Engineer: The target is a tetrapyrrole methylase domain-containing protein from Ignavibacteriota, possibly just one domain of it: MVDLCISYSIEIIPVPGANSLLPALTGSGLDFEKFYYYGWLSPKKEIRQKELFNLKNRKELIVLLDTPYRLKALLSDIVRVFGKYCRVVIAFDLTLPTERFFRDSAQEILKEVEAKNLKGEFVLLLDNRRNRI

The starting design is a 94-residue minibinder: SDKEIDRLIAKLEKELGPPTRKEERLIRRAARNMARSMLEKHGPGRIEEMKQFVRQEIRETVKLLRKSKNKKRRRDLFLAIIVLRDALRILNNQ

This is the structural model for those sequences.
Amino acid sequence: MVDLCISYSIEIIPVPGANSLLPALTGSGLDFEKFYYYGWLSPKKEIRQKELFNLKNRKELIVLLDTPYRLKALLSDIVRVFGKYCRVVIAFDLTLPTERFFRDSAQEILKEVEAKNLKGEFVLLLDNRRNRI
Amino acid sequence: SDKEIDRLIAKLEKELGPPTRKEERLIRRAARNMARSMLEKHGPGRIEEMKQFVRQEIRETVKLLRKSKNKKRRRDLFLAIIVLRDALRILNNQ
Repeated sequence: MVDLCISYSIEIIPVPGANSLLPALTGSGLDFEKFYYYGWLSPKKEIRQKELFNLKNRKELIVLLDTPYRLKALLSDIVRVFGKYCRVVIAFDLTLPTERFFRDSAQEILKEVEAKNLKGEFVLLLDNRRNRI
Repeated sequence: SDKEIDRLIAKLEKELGPPTRKEERLIRRAARNMARSMLEKHGPGRIEEMKQFVRQEIRETVKLLRKSKNKKRRRDLFLAIIVLRDALRILNNQ
């Protein structure tokens, strides 16, 4: 019963994440006059992978949110779907003393996240602008 | 109420300073993108649920701001409240 209510709540709630969006964009060093705010990805891996695949068609700076413990899995999915050289900026631990911006390929950031077992609040900026139509 | 949100933002502007011109442009684009994303993902038939969610996010963001002592975090949370208010206005006009 409680699980059903929680699931229904999650399904209904658009998750803006506004408290993190502006700091991530302003701190990224990217030109963000044109971006697509996708927001939170599905907690279900299969749905999340389909969401990422559909985003390949958006040649924009794409803003993605996920929970702290899924950073490694999200980067792995991005490498699988967009390729290891996909450019990513991660705003990590925003407003905390450990605040850090990662600016590299998806694969290189994944390597560091795995090596250091990094977990924390993040906003991921996926730069899909490279292959303009 | 939506009037209470506007009064809160005015009060915060006095305390924290108004958005800069660059921040205003970012706020405007973020609010439009957020409202569009919600409409695309959930459809206009659920717009009242979307509005309620945005109002709740404003309340939660205000709570975070009141607890925060860090000047930069307080600024970021303030600007986030404005984004949410502007997104709510866009949804109200659907």

What does the site look like?

Analyst: Every structure and binding effect here is computed, not measured. Binder helix 2 follows target residues F32 to W40, with binder R29, S37 and K41 hydrogen bonding to their backbone. Helix 4 rests against target A18, N19, L22 and P23, while helix 3 meets target I13 and P14.

Engineer: Each step makes swaps in the best binder so far, the template. Tell me if L26I+H42N+D76K compromises binding.

Analyst: Yes, predicted binding is compromised, so the template stays. Binder L26 normally lies against target L22 and F32, H42 grazes target E11 and P14, and D76 meets target P23. The variant has no reliable placement, and no single swap can be blamed.

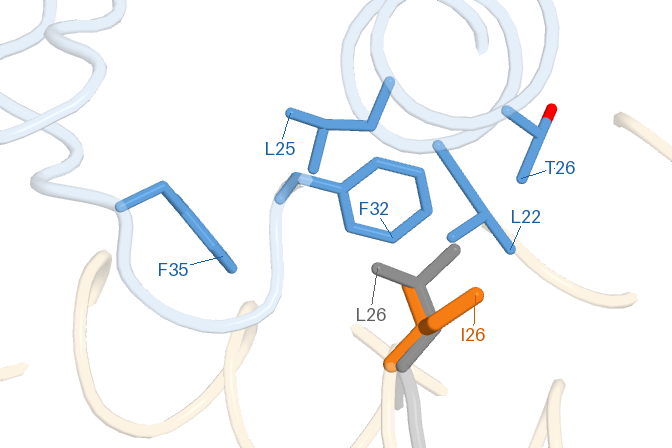
L26I near target L22, F32 and F35, with the old side chain gray, the new one orange and target residues blue. Throughout, dashed lines are the polar contacts of just the one model drawn; the description keeps to bonds found in a majority of the models.

Engineer: Briefly: N33F+A80W+L84W and binding?

Analyst: The prediction is severely impaired, with no dependable pose. In the template, N33 touches target F35, and helix 4's A80 and L84 both meet target A18. Two tryptophans may be too bulky there, though N33F could also contribute.

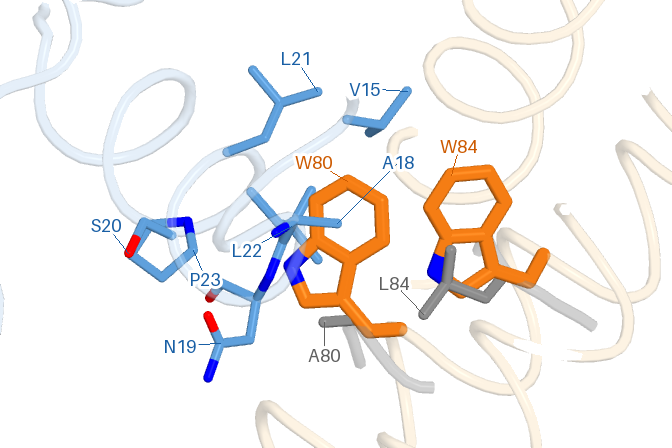
A80W and L84W near target A18, N19 and L22.

Engineer: Is the F53E+D76E+L79S variant worse at binding than the template?

Analyst: No, it's predicted to be far better, and it becomes the template. Binder E53 keeps target I13 but releases P14, E76 still meets target P23, and the small S79 only brushes target L22. Binder N33 gains a hydrogen bond to target E33's backbone. This step alone can't apportion the credit.

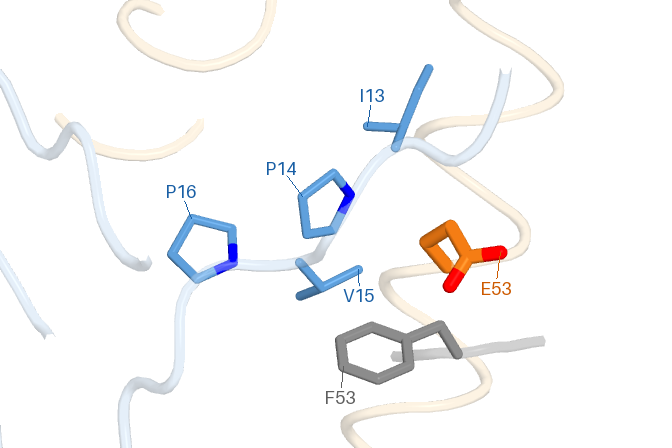
F53E near target I13, P14 and P16.

Engineer: Should E76S be avoided?

Analyst: Yes, modelled binding drops, so E76 stays. From helix 4, the glutamate lies against target P23, whereas serine hardly reaches target N19 or P23. The longer side chain probably covers the proline ring better.

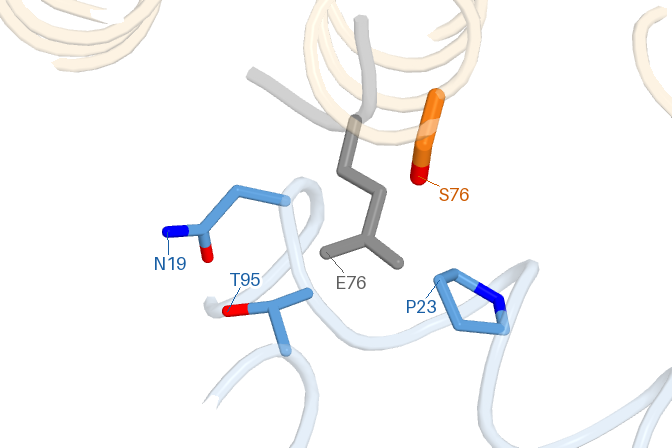
E76S near target N19, P23 and T95.

Engineer: Tell me plainly whether E53L helps or harms binding.

Analyst: It helps in the prediction, and L53 joins the template. The contacts don't explain it: glutamate touches target I13, while leucine has no consistent partner. Removing a charge beside a nonpolar patch might help, as might leucine's preference for helices.

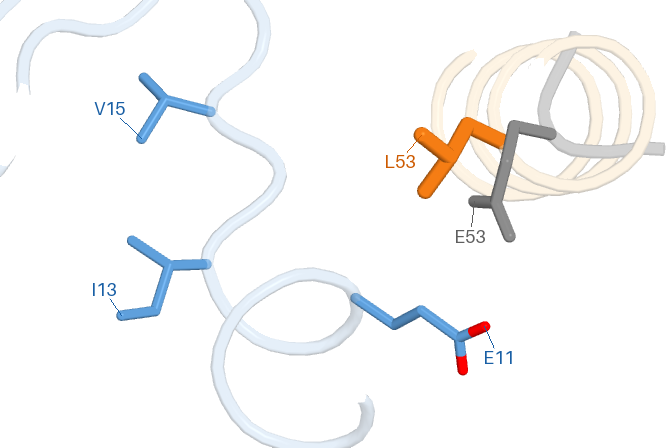
E53L near target E11, I13 and V15.

Engineer: Would you keep the M34Q variant or drop it?

Analyst: Drop it; predicted binding suffers badly. Binder M34 extends from helix 2 to target A18 and Y37, and with glutamine no trustworthy pose emerges. The two side chains are similar in length, suggesting that a polar amide is unwelcome against these largely nonpolar surfaces.

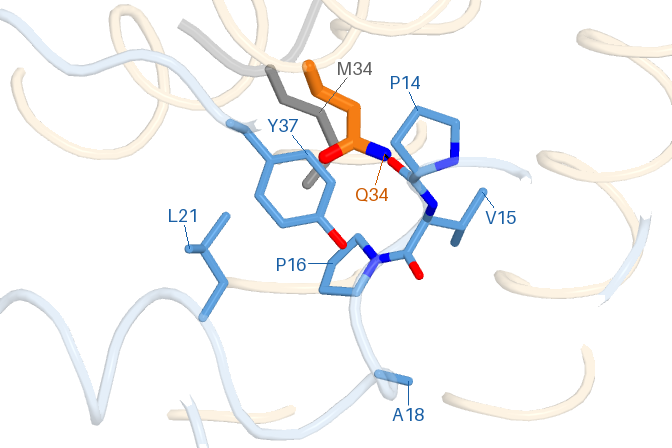
M34Q near target A18, L21 and Y37.

Engineer: Tell me if R32N+N33S+E57R compromises binding.

Analyst: Yes, heavily in the model, so the template stands. The binder shifts, and position 33 trades hydrogen bonds with the backbone of target E33 and F35 for one with target Y37. On helix 3, R57 touches target V15 but lacks E57's bond to target A18's backbone. Binder position 32 has little contact to lose, so the other two swaps seem likelier causes.

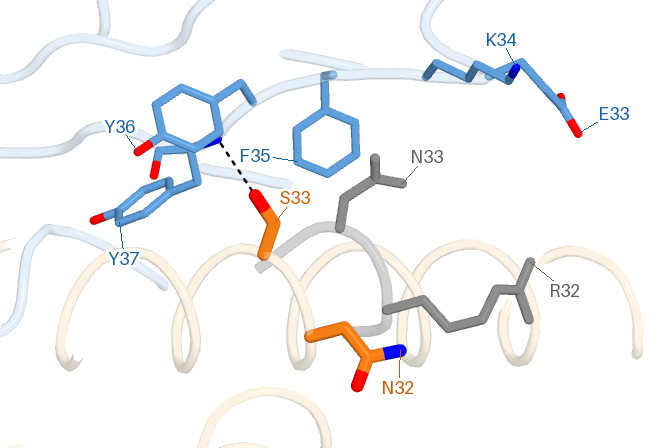
N33S and R32N near target E33, F35 and Y37.

Engineer: Briefly: R36D+S37L+E76V and binding?

Analyst: Computed binding is greatly impaired, and the placement is uncertain. Binder S37 normally nestles against target Y36 and Y37, bonding to the latter's backbone. Leucine adds bulk and removes the hydroxyl, a plausible cost. But the step also replaces binder R36, beside target K34, and binder E76, on target P23.

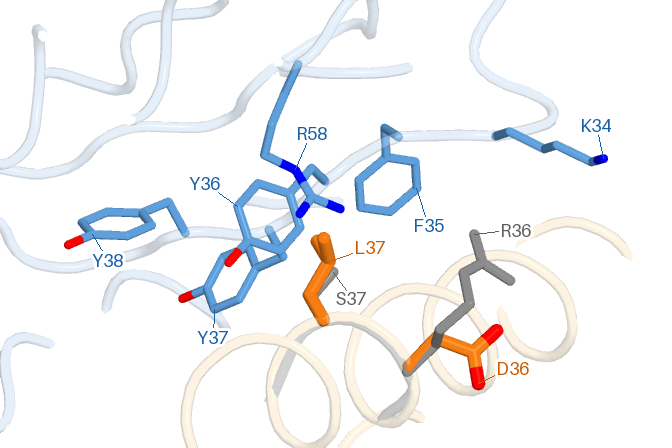
S37L and R36D near target K34, Y36 and Y37, with the variant overlaid on the earlier design's pose.

Engineer: Is the R36I variant worse at binding than the template?

Analyst: No, they're predicted to be comparable, and R36 stays. This helix 2 arginine only skims target K34 and F35, and isoleucine makes no lasting contact. Some contacts change elsewhere, but position 36 appears to contribute little in this pose.

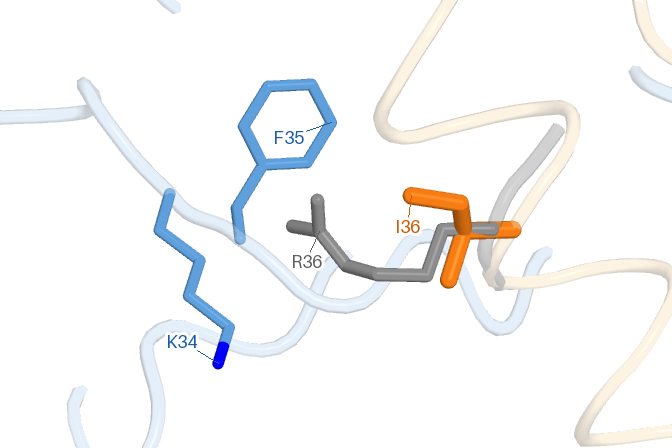
R36I near target K34 and F35.

Engineer: Should N33I+M34L+A80D be avoided?

Analyst: Yes, expected binding drops sharply, with no credible pose. Isoleucine can't reproduce binder N33's hydrogen bonds to target E33 and F35. Leucine puts a branched shape against target A18 and Y37, and aspartate brings charge where binder A80 meets target N19. Any of these could matter.

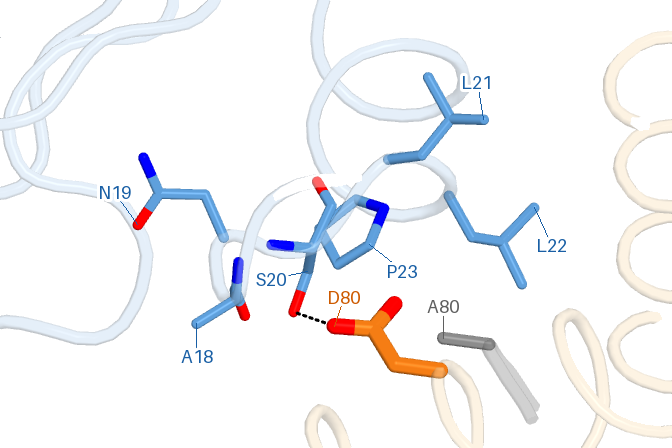
A80D near target A18, N19 and L22.

Engineer: Tell me plainly whether L26I alone helps or harms binding.

Analyst: It harms predicted binding, so L26 stays. From helix 2, leucine reaches target T26 and F32, while isoleucine keeps only F32. Binder N33 also loses its bond to target E33. Branching closer to the backbone probably fits this spot less well.

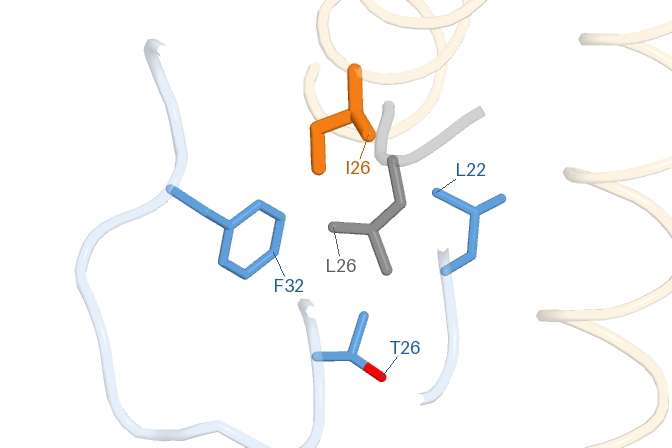
L26I near target L22, T26 and F32.

Engineer: Would you keep R29A+R36K+K41I or drop it?

Analyst: Drop it; modelled binding suffers greatly, and no convincing pose remains. Alanine can't form binder R29's salt bridge with target E33, and isoleucine lacks the amine that lets binder K41 bond to the backbone of target Y38 and W40. Those swaps probably outweigh R36K, since that position tolerates isoleucine.

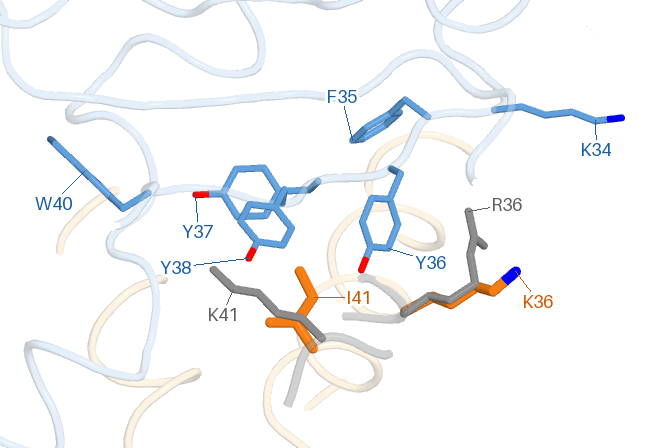
K41I and R36K near target K34, Y38 and W40.

Engineer: Tell me if L26M+N33F+S37T compromises binding.

Analyst: Yes, predicted binding is badly compromised, and the binder can't be placed reliably. Phenylalanine removes the amide that bonds to target E33 and F35, threonine adds a branch beside target Y37, and methionine changes the shape facing target F32. Their effects can't be separated.

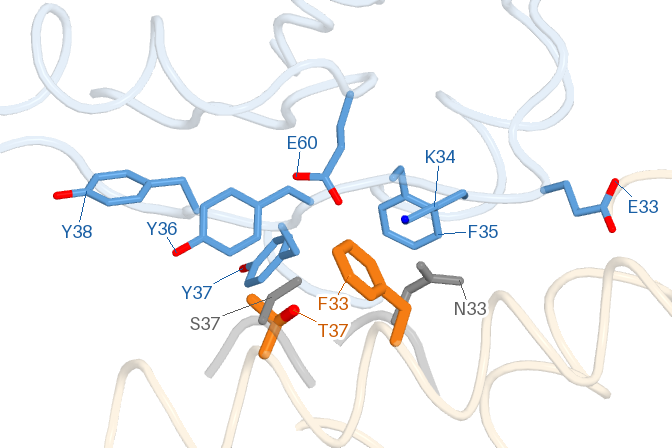
N33F and S37T near target E33, F35 and Y37.

Engineer: Briefly: E76V alone and binding?

Analyst: It impairs it in the model, so glutamate stays. Valine still touches target P23, so that contact alone is apparently insufficient. Helix 2's contacts also rearrange, with binder N33 losing its bond to target E33 and gaining one to target Y37. Since serine also falls short, glutamate's reach or charge may matter.

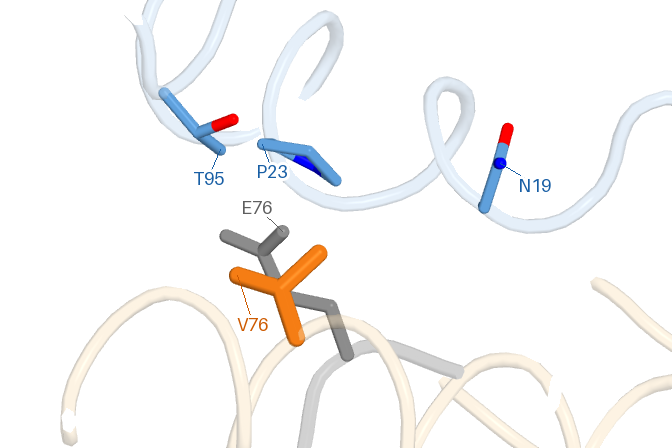
E76V near target N19, P23 and T95.

Engineer: Is R29K+Q56R+L64H worse at binding than the template?

Analyst: Yes, it's predicted to be far worse, though the contacts don't show why. Binder K29 retains the salt bridge to target E33, losing only contact with target F32. On helix 3, position 56 still has no regular partner, and position 64 still just grazes target N19.

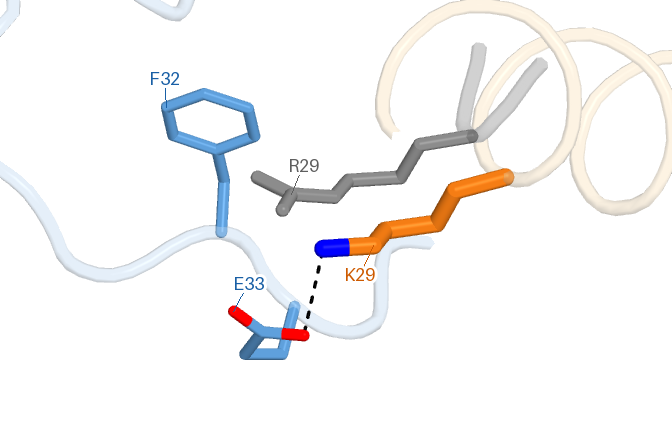
R29K near target F32 and E33.

Engineer: Should N33Q be avoided?

Analyst: No, it boosts predicted binding and enters the template. Asparagine bonds to the backbone of target E33 and F35, whereas glutamine, one carbon longer, bonds to that of F35 and Y37 and leans against Y37. The binder shifts: L26 gains target L22 and F35, while R29 gives up its salt bridge. The longer amide seems to allow a better overall fit.

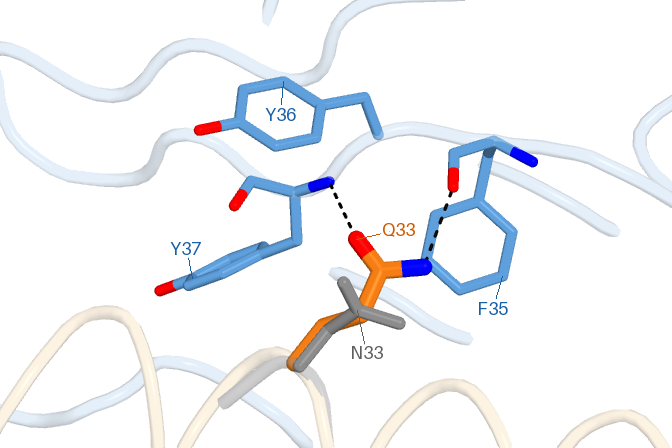
N33Q near target F35, Y36 and Y37, with the old binder overlaid on the new pose.

Engineer: Tell me plainly whether A30I+E76H+L77S helps or harms binding.

Analyst: It harms computed binding greatly, so the template holds. Binder I30 gains packing against target L21, L22, L25 and F35, but the pose moves and binder Q33 stops leaning on target Y37. On helix 4, H76 lacks glutamate's hydrogen bond to target T26, and S77 scarcely reaches target N19. Extra packing at one position evidently needn't improve the whole interface.

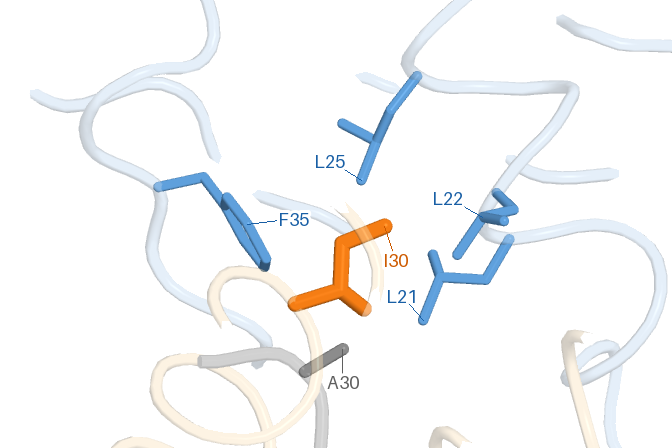
A30I near target L21, L22, L25 and F35.

Engineer: Would you keep the L53F variant or drop it?

Analyst: Drop it; predicted binding suffers severely. In the current pose, binder L53 rests on target I13. Phenylalanine meets target P14 instead, and binder M34 loses target P16, G17 and L21. The ring may keep that methionine from settling in, which suggests that removing F53 contributes to the earlier gain.

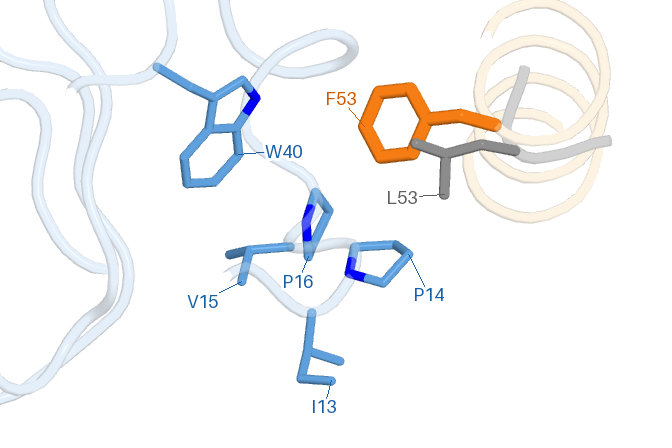
L53F near target I13, P14 and P16.

Engineer: Tell me if E57D compromises binding.

Analyst: No, predicted binding is about the same, and E57 stays. Glutamate bonds to the backbone of target G17, A18 and N19, and aspartate still bonds to each of those residues. Although binder M34 and K41 lose some contacts, either carboxylate seems to suit the backbone NH groups exposed at the start of the target helix.

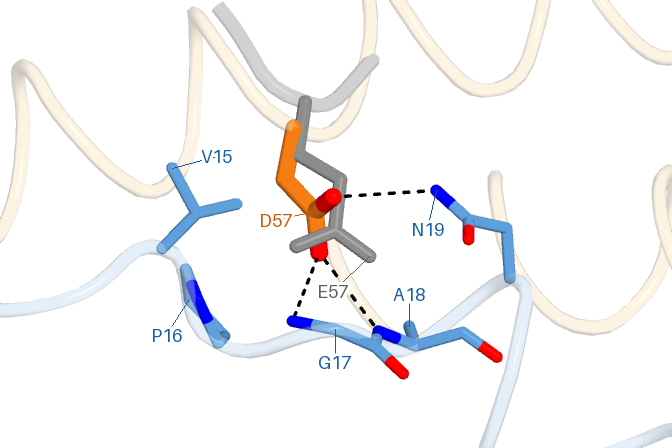
E57D near target G17, A18 and N19.

Engineer: Which design comes out best overall?

Analyst: The one carrying N33Q+F53L+D76E+L79S, predicted to bind far better than the start, with a confidently modelled interface: SDKEIDRLIAKLEKELGPPTRKEERLIRRAARQMARSMLEKHGPGRIEEMKQLVRQEIRETVKLLRKSKNKKRRRELFSAIIVLRDALRILNNQ

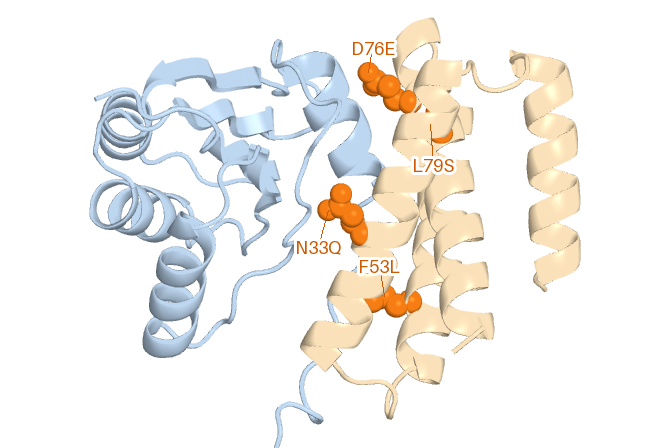
The whole final complex, with the target pale blue, the binder pale orange and side chains that differ from the start as orange spheres.

Engineer: So what does this target want from a binder?

Analyst: The predictions favor polar side chains that reach its exposed backbone. That means glutamine at binder position 33 for target F35 and Y37, and glutamate or aspartate at 57 for target G17 to N19. Binder R29, S37 and K41 also bond to backbone and look worth keeping, though no step isolates them.

Around those bonds, the predictions favor well-fitted nonpolar packing: binder L26 against target L22, F32 and F35, binder M34 against target P16, A18, L21 and Y37, and binder L53 beside target I13. Binder position 76 does best with glutamate, which reaches target P23 and T26. Serine at 79 is compatible but has no demonstrated benefit of its own.

They disfavor isoleucine at binder position 26, glutamine at 34, phenylalanine at 53, and serine or valine at 76. Bulk at 37, 80 and 84, or charge at 80, also looks risky, although that evidence comes only from combined swaps.